# Reading a nanobody interface on a TRAM domain-containing protein

Our target today is a TRAM domain-containing protein, or possibly just one domain of it.

Here is its sequence: MEDQVDEEVKNERVHRLITLNDQLAKEYASRFEGEVLEVIPEEHITEGNQENLIAGYTDNYLRVVFEGSDELIGKLVKVKITKAGYPHNEGQFVRVLEEQLS

The site is built mostly from strands and loops, and we approach it with a nanobody of 118 residues.

Here is the starting design: QVQLVESGGGLVQPGGSLRLSCAASGFTFSYYQMTWVRQAPGKGPEWIAVIIGSWTRNRTDSTKGRFTISRDNAKNTLYLQMTSLKPEDTALYYCAKPEDDTVIFDYRGPGTQVTVSS

Co-folded model of the target and the binder:
């Protein structure tokens, strides 16, 4: 009986910690808004809209989603960080740096 | 040196079609997003569409469905196919390229005039 009550309290604590961690991650990412960073797009994103979105990570571990064609996947590109957020940051494609990394 | 040269404008009746071309040189064309912009006298610039690789997005609701941006990287050429032209489409049309490592489209050509008149 106490375990089920304790479990509900534990679940609330975990949700609060997740929310705080997400806020701290967004605060860190917001320092880079307006900056142009290097990204290697790795995946196509279909989040219920009709836009072609692709995503990848910067070298400082920012997940960035931006509009572009799938032909950019696997290339080193530059992306301007336009809006920090969760679960990802929004960006704007700038240009290709390298056609293929390997 | 970056050069952008537009062509294909002219006088056309309402409902007509035109295809604009933008010849690019002085940079690796395939690496950059490109855009078409138009500007009528006394008005601000209007961003029509953007192309990144083969992906396109219309930026202006009044031209959506009528104007199509495309590119041929082998020919270093950007295109704007315009259909169902209206008098409100009368403007100077130019292509634009961003500066290196920015999203600011500071390189543009001299433009080509499109006049839609009955």
């Amino acid at each position: 009986m106490e375990d089920q009550v304790d479990e509900e309290v534990k679940n609330e604590r975990v949700h609060r910690l997740i929310t705080l961690n997400d806020q701290l991650a967004k605060e860190y990412a917001s320092r880079f808004e307006g900056e142009v960073l290097e990204v290697i797009p790795e995946e196509h994103i279909t989040e219920g809209n009709q836009e072609n979105l692709i995503a990848g990570y910067t070298d400082n571990y920012l997940r960035v989603v931006f509009e572009g064609s799938d032909e950019l996947i696997g290339k080193l590109v530059k992306v301007k960080i336009t809006k920090a957020g969760y679960p990802h940051n929004e960006g704007q494609f700038v240009r290709v740096l390298e056609e293929q990394l390997s | 040196q970056v050069q952008l040269v537009e062509s294909g404008g002219g006088l056309v009746q309402p409902g007509g079609s035109l295809r604009l071309s933008c010849a690019a040189s002085g940079f690796t064309f395939s690496y950059y997003q490109m855009t078409w912009v138009r500007q009528a006298p006394g008005k601000g610039p209007e961003w029509i569409a953007v192309i990144i690789g083969s992906w396109t997005r219309n930026r202006t609701d009044s031209t959506k469905g009528r104007f199509t941006i495309s590119r041929d990287n082998a020919k270093n050429t950007l295109y704007l196919q315009m259909t169902s032209l209206k008098p409100e489409d009368t403007a100077l049309y130019y292509c634009a390229k961003p500066e290196d490592d920015t999203v600011i489209f500071d390189y543009r050509g001299p433009g080509t005039q499109v006049t839609v008149s009955s």

The target's strands present hydrophobic Phe93, Val94 and Val96 alongside basic Lys78, Lys80 and Arg95. Another part of the site is acidic and polar, with Glu51, Asn52, Glu67 and Ser69. Numbering runs sequentially along each chain, without an antibody scheme, and the nanobody's binding loops are CDR1, CDR2 and CDR3.

Every structure and binding effect here comes from computation rather than measurement. Each candidate is made from, and compared with, the best design so far, which I call the incumbent.

## 1. Positions 55 and 104

We begin by changing the binder's tryptophan 55 to tyrosine in CDR2 and isoleucine 104 to aspartate in CDR3. The starting design has no reliable placement on the target, so their original contacts are unknown.

The bottom line on this pair is improved predicted binding, and both substitutions carry forward. Tyr55 rests against the target's Asn52, Glu67, Gly68 and Ser69 and hydrogen-bonds to Glu67, while Asp104 finds no consistent partner. A smaller ring with a hydroxyl plausibly suits this polar patch, though we cannot apportion the credit.

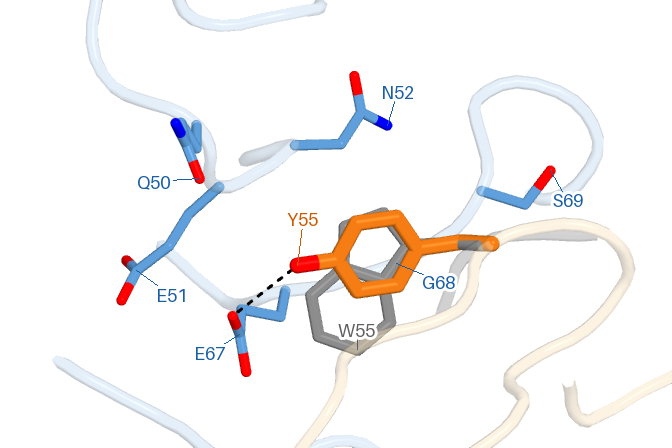
Tryptophan 55 to tyrosine, with the old side chain gray, the new one orange, and target residues including Asn52 and Glu67 blue. In every panel, a dashed line is a polar contact in that particular model; the discussion ignores those that don't recur across predictions.

## 2. Positions 52 and 101

Next come isoleucine 52 to serine in CDR2 and aspartate 101 to glutamate in CDR3. The isoleucine leans on target Phe93, and the aspartate forms a salt bridge with target Lys78.

As long as both are included, the binder is predicted to fall far short of the incumbent. No dependable complex emerges. Small, polar serine may leave Phe93 poorly covered, but this candidate alone cannot separate the two changes.

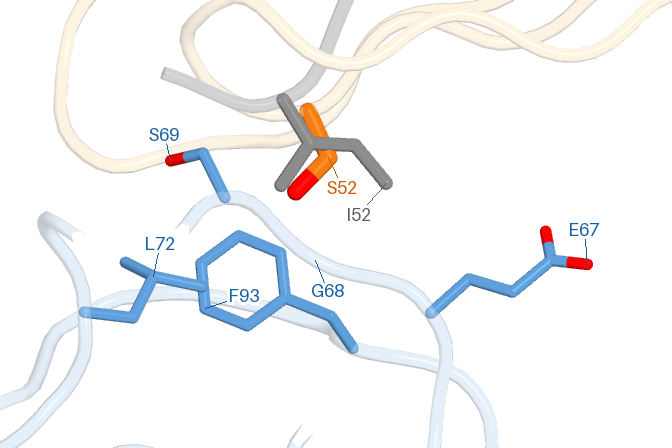
Isoleucine 52 to serine, near target Leu72 and Phe93.

## 3. Positions 33 and 100

Now take glutamine 33 to tyrosine in CDR1, with aspartate 100 to glutamate in CDR3. The glutamine touches target Phe93 and hydrogen-bonds to its backbone; the aspartate meets target Arg95 through packing and a backbone hydrogen bond.

For this pair, the model expects binding to fall. The binder's placement becomes uncertain. Both side chains grow, so either might crowd the target strand.

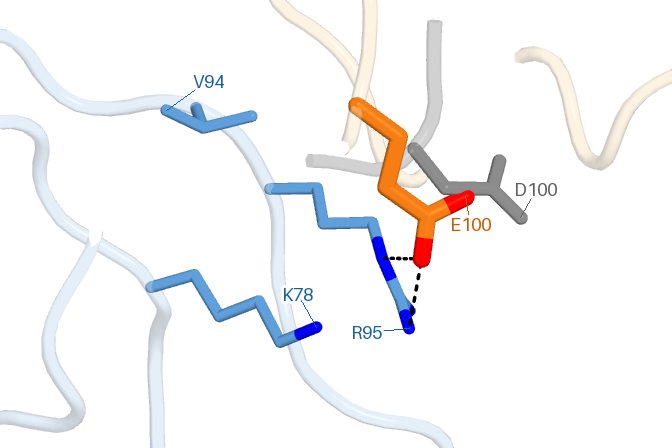
Aspartate 100 to glutamate, with target Lys78, Val94 and Arg95.

## 4. Position 32

This candidate changes tyrosine 32 to aspartate in CDR1, where the ring lies against target Arg95.

Once aspartate is in place, binding is expected to decrease relative to the incumbent. We get no trustworthy contacts. An acid near arginine sounds attractive, but it probably cannot replace the broad surface of an aromatic ring.

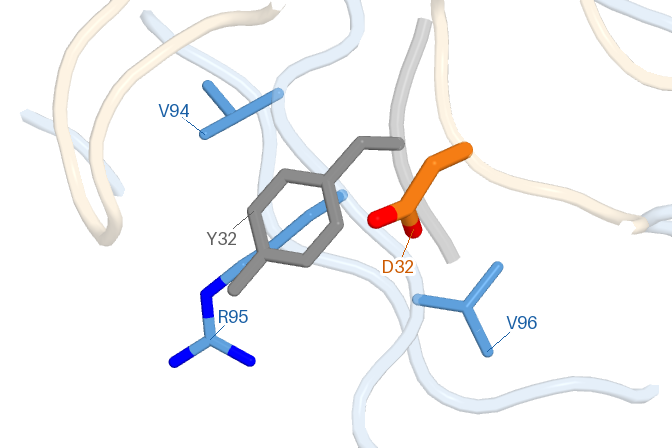
Tyrosine 32 to aspartate, beside target Val94, Arg95 and Val96.

## 5. Position 32

At the same contact with target Arg95, consider tyrosine 32 to proline.

The predicted verdict on this variant is strongly destabilizing for binding. The model cannot settle on a bound arrangement. Proline removes the aromatic ring and also restricts the backbone, which may distort CDR1.

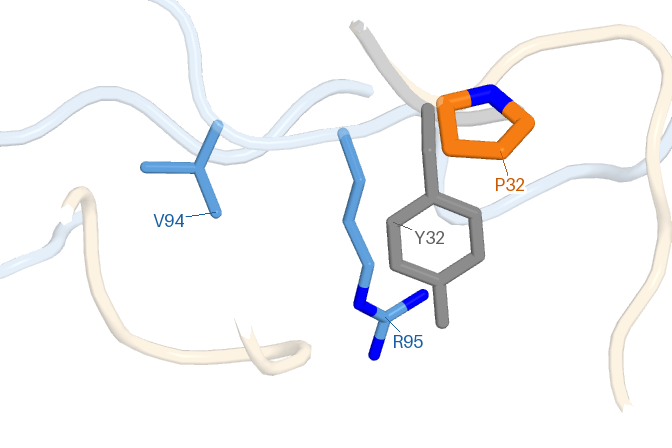
Tyrosine 32 to proline, beside target Val94 and Arg95.

## 6. Position 52

Back in CDR2, we change isoleucine 52 to tyrosine, at the contact with target Phe93.

The bottom line here is poorer predicted binding. The tyrosine keeps that contact and reaches target Leu72. However, binder Tyr55 loses target Gly68, and binder Arg57 loses its packing and salt bridge with target Glu51. The larger ring seems to gain its contact at its neighbours' expense.

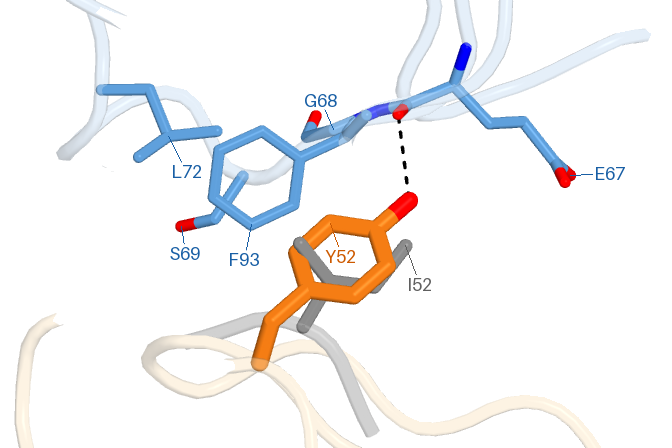
Isoleucine 52 to tyrosine, with target Gly68, Leu72 and Phe93.

## 7. Positions 52 and 53

Here isoleucine 52 to tyrosine comes with glycine 53 to lysine. In the incumbent, these CDR2 residues respectively touch target Phe93 and graze target Ser69 and Glu71.

With both included, the binder is expected to trail the incumbent by a wide margin. Its position on the target is unresolved. Since the tyrosine alone costs less, lysine probably adds to the damage, perhaps because the loop needs glycine's small size or flexibility.

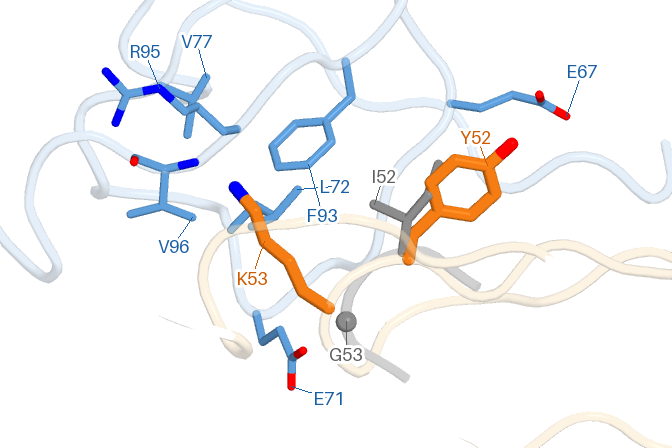
Isoleucine 52 to tyrosine and glycine 53 to lysine, overlaid on the earlier design's pose near target Glu71, Leu72 and Phe93.

## 8. Position 101

Now we take aspartate 101 to glutamate by itself, at the CDR3 salt bridge with target Lys78.

For this substitution, the model expects binding to rise, and we have a new incumbent. Glutamate keeps the bridge, and its extra methylene may allow a more comfortable reach. Elsewhere, binder Tyr32 gains contact with target Val94, while binder Gln33 loses its hydrogen bond to target Phe93. Looking back, serine becomes the likely culprit in candidate 2.

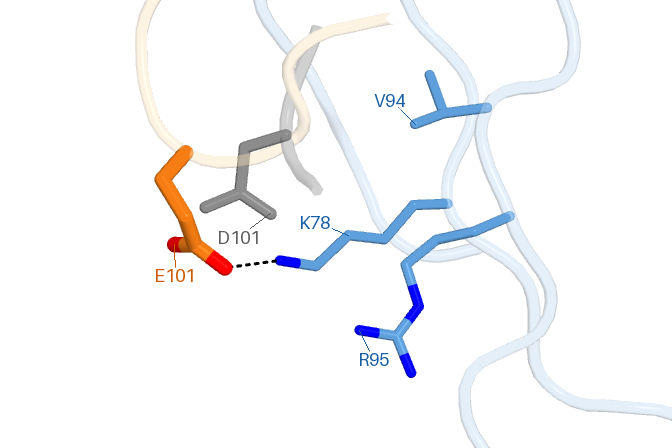
Aspartate 101 to glutamate, with target Lys78, Val94 and Arg95.

## 9. Position 52

Next is isoleucine 52 to proline. This CDR2 isoleucine now touches both Gly68 and Phe93 on the target.

Once proline is introduced, binding is expected to drop sharply relative to the incumbent. No convincing docked structure remains. Proline may both bend the backbone unfavourably and fail to fill the space that isoleucine occupies.

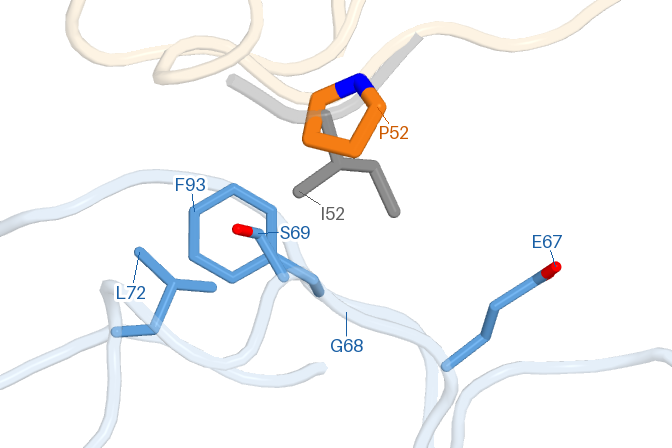
Isoleucine 52 to proline, overlaid on the earlier design's pose near target Gly68 and Phe93.

## 10. Positions 55 and 98

We pair tyrosine 55 to lysine in CDR2 with proline 98 to tyrosine in CDR3. Tyr55 contacts the target's Asn52, Glu67 and Ser69, hydrogen-bonding to Glu67 and the Asn52 backbone. Pro98 sits against target Val94.

The computed verdict is that this pair greatly destabilizes binding. New contacts cannot be assigned reliably. Lysine's charge may be a poor exchange for the ring and hydroxyl, or replacing proline may reshape CDR3.

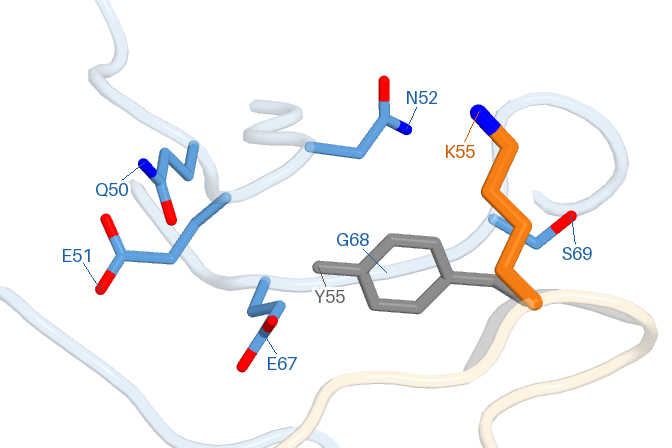
Tyrosine 55 to lysine, overlaid on the earlier design's pose near target Asn52, Glu67 and Ser69.

## 11. Positions 32 and 100

Consider tyrosine 32 to arginine with aspartate 100 to tyrosine. Tyr32 touches target Val94 and Arg95, hydrogen-bonding to the latter. Asp100 forms a salt bridge with that same arginine and a backbone hydrogen bond with target Lys78.

The bottom line is much poorer predicted binding, with no well-defined complex. Adding a positive charge and removing a negative one beside Arg95 is plausibly unfavourable, although either change could dominate.

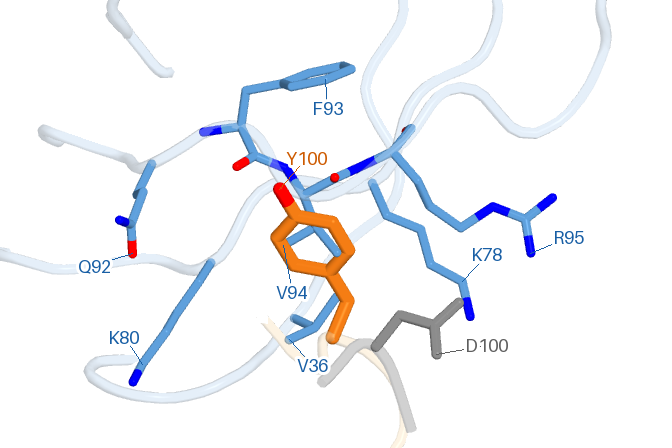
Aspartate 100 to tyrosine, overlaid on the earlier design's pose near target Lys78 and Arg95.

## 12. Position 52

What about isoleucine 52 to phenylalanine, where CDR2 meets target Gly68 and Phe93?

As long as phenylalanine is there, the binder is predicted to underperform the incumbent. The ring reaches target Leu72, Phe93 and Val96, and binder Gln33 regains its hydrogen bond to Phe93. Yet the binder's Tyr31 and Tyr32 lose packing against target Arg95 and Val94 respectively, and its Tyr55 loses the hydrogen bond to target Asn52. As with tyrosine, extra bulk appears to disturb the wider fit.

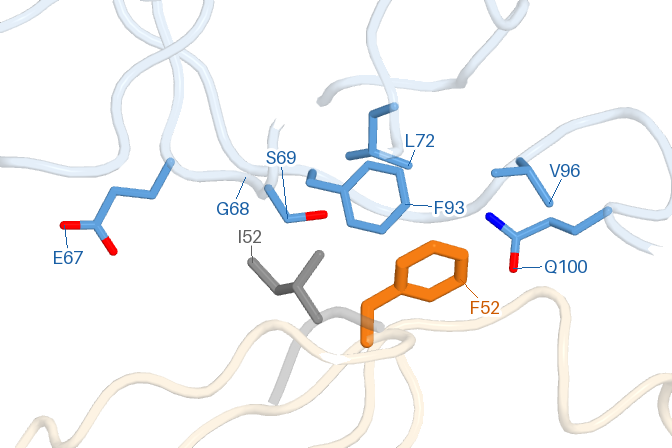
Isoleucine 52 to phenylalanine, among target Leu72, Phe93 and Val96.

## 13. Position 33

In CDR1, we change glutamine 33 to phenylalanine. The glutamine lies against target Phe93 and shares a backbone-to-backbone hydrogen bond with target Val94.

For this substitution, the model expects binding to fall steeply. It no longer places the binder with any certainty. A rigid ring may be too large where the two backbones approach so closely.

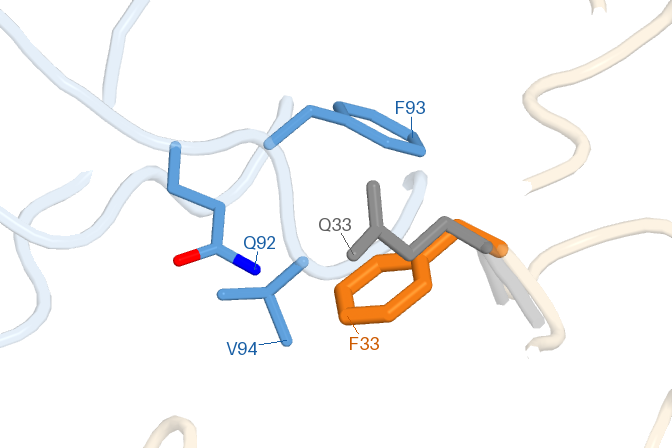
Glutamine 33 to phenylalanine, facing target Gln92, Phe93 and Val94.

## 14. Positions 31 and 55

Now come tyrosine 31 to asparagine in CDR1 and tyrosine 55 to phenylalanine in CDR2. Tyr31 touches target Arg95, Val96 and Glu99 and pairs with the Val96 backbone. Tyr55 supplies packing and hydrogen bonds at target Asn52 and Glu67.

Once both are made, binding is expected to sink far below the incumbent's. Asn31 keeps only the Val96 interactions, and Phe55 still packs but makes neither hydrogen bond. Hydrogen bonds appear elsewhere, but binder Tyr32 loses its bond to target Arg95, and binder Gln33 its backbone pairing with target Val94. The missing ring at 31 and the missing hydroxyl at 55 could each contribute.

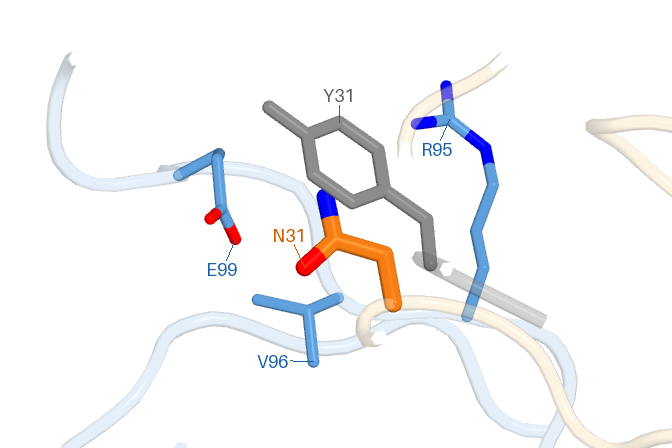
Tyrosine 31 to asparagine, with target Arg95, Val96 and Glu99.

## 15. Position 33

Next we change glutamine 33 to leucine, where CDR1 meets target Phe93 and Val94.

The verdict from the model is destabilizing for binding. Leucine preserves both the packing and the backbone pairing. Binder Val103 gains a backbone hydrogen bond with target Lys80, while binder Tyr32 loses target Val94. These contacts do not clearly explain the result, though a polar amide may suit the nearby target backbone better.

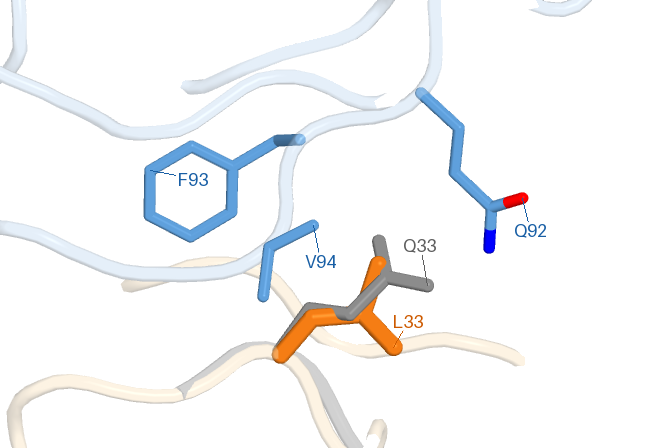
Glutamine 33 to leucine, facing target Gln92, Phe93 and Val94.

## 16. Position 32

Here the substitution is tyrosine 32 to valine. The tyrosine covers target Val94 and Arg95 and hydrogen-bonds to the arginine.

The bottom line on valine is far weaker predicted binding, and the bound geometry is unclear. Like aspartate and proline, valine lacks tyrosine's reach, aromatic face and hydroxyl, which suggests that hydrophobicity alone is not enough.

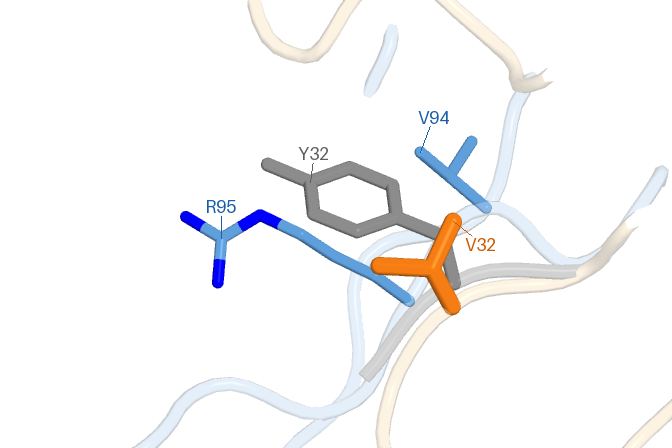
Tyrosine 32 to valine, beside target Val94 and Arg95.

## 17. Position 103

In CDR3, we change valine 103 to glycine. The valine has no persistent contact with the target.

For this substitution, the model expects binding to rise, so glycine carries forward. It only brushes target Val36, Lys80 and Val94. The binder's Gln33, Ser54 and Lys64 gain hydrogen bonds to target Phe93, Ser69 and Gln50 respectively, while its Tyr31, Tyr32 and Arg57 give up some packing. Removing the side chain may let the loop relax and the binder settle differently.

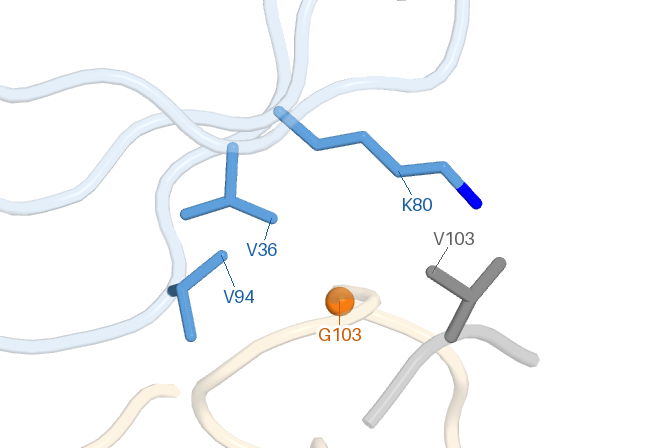
Valine 103 to glycine, with the old binder overlaid on the new pose near target Val36, Lys80 and Val94.

## What this target wants from a binder

Candidate 17 is the best overall, with far better predicted binding than the start. It carries tryptophan 55 to tyrosine, aspartate 101 to glutamate, valine 103 to glycine and isoleucine 104 to aspartate, and its interface is modelled with confidence.

Here is its sequence: QVQLVESGGGLVQPGGSLRLSCAASGFTFSYYQMTWVRQAPGKGPEWIAVIIGSYTRNRTDSTKGRFTISRDNAKNTLYLQMTSLKPEDTALYYCAKPEDETGDFDYRGPGTQVTVSS

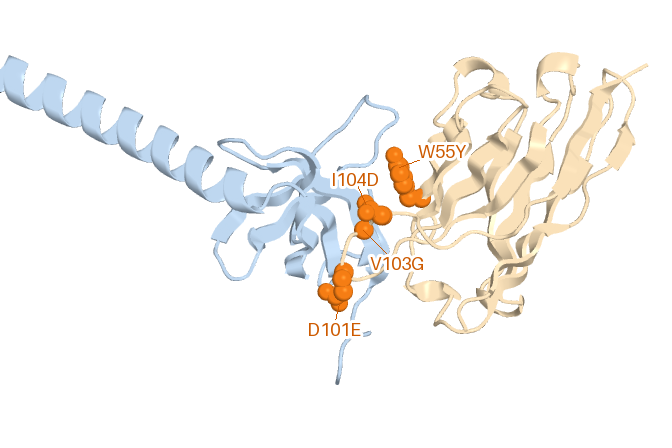
The whole final complex, with the target pale blue, the binder pale orange, and side chains that differ from the start as orange spheres.

The predictions favor a CDR1 whose backbone pairs with target Val94 and Val96, with tyrosines at 31 and 32 and a slender, polar glutamine at 33. In CDR2, they favor a medium-sized hydrophobic isoleucine at 52 against target Phe93, and tyrosine's ring and hydroxyl at 55 against target Asn52 and Glu67. Nearby, the binder's Arg57 and Arg59 complement the target's acidic patch.

In CDR3, they favor acids facing the target's basic residues: binder Asp100 pairs with Arg95, Glu101 with Lys78 and, in the final complex, Asp104 with Lys80. Binder Pro98 covers target Val94, and glycine is preferred to valine at 103.

The predictions argue against short side chains at binder position 32, hydrophobic replacements at 33, and aromatic rings or proline at 52. Serine at 52 and lysine at 53 also look unfavourable, although each appears only in a pair. Throughout, they favor preserving the fit of all three loops over adding contacts at a single position.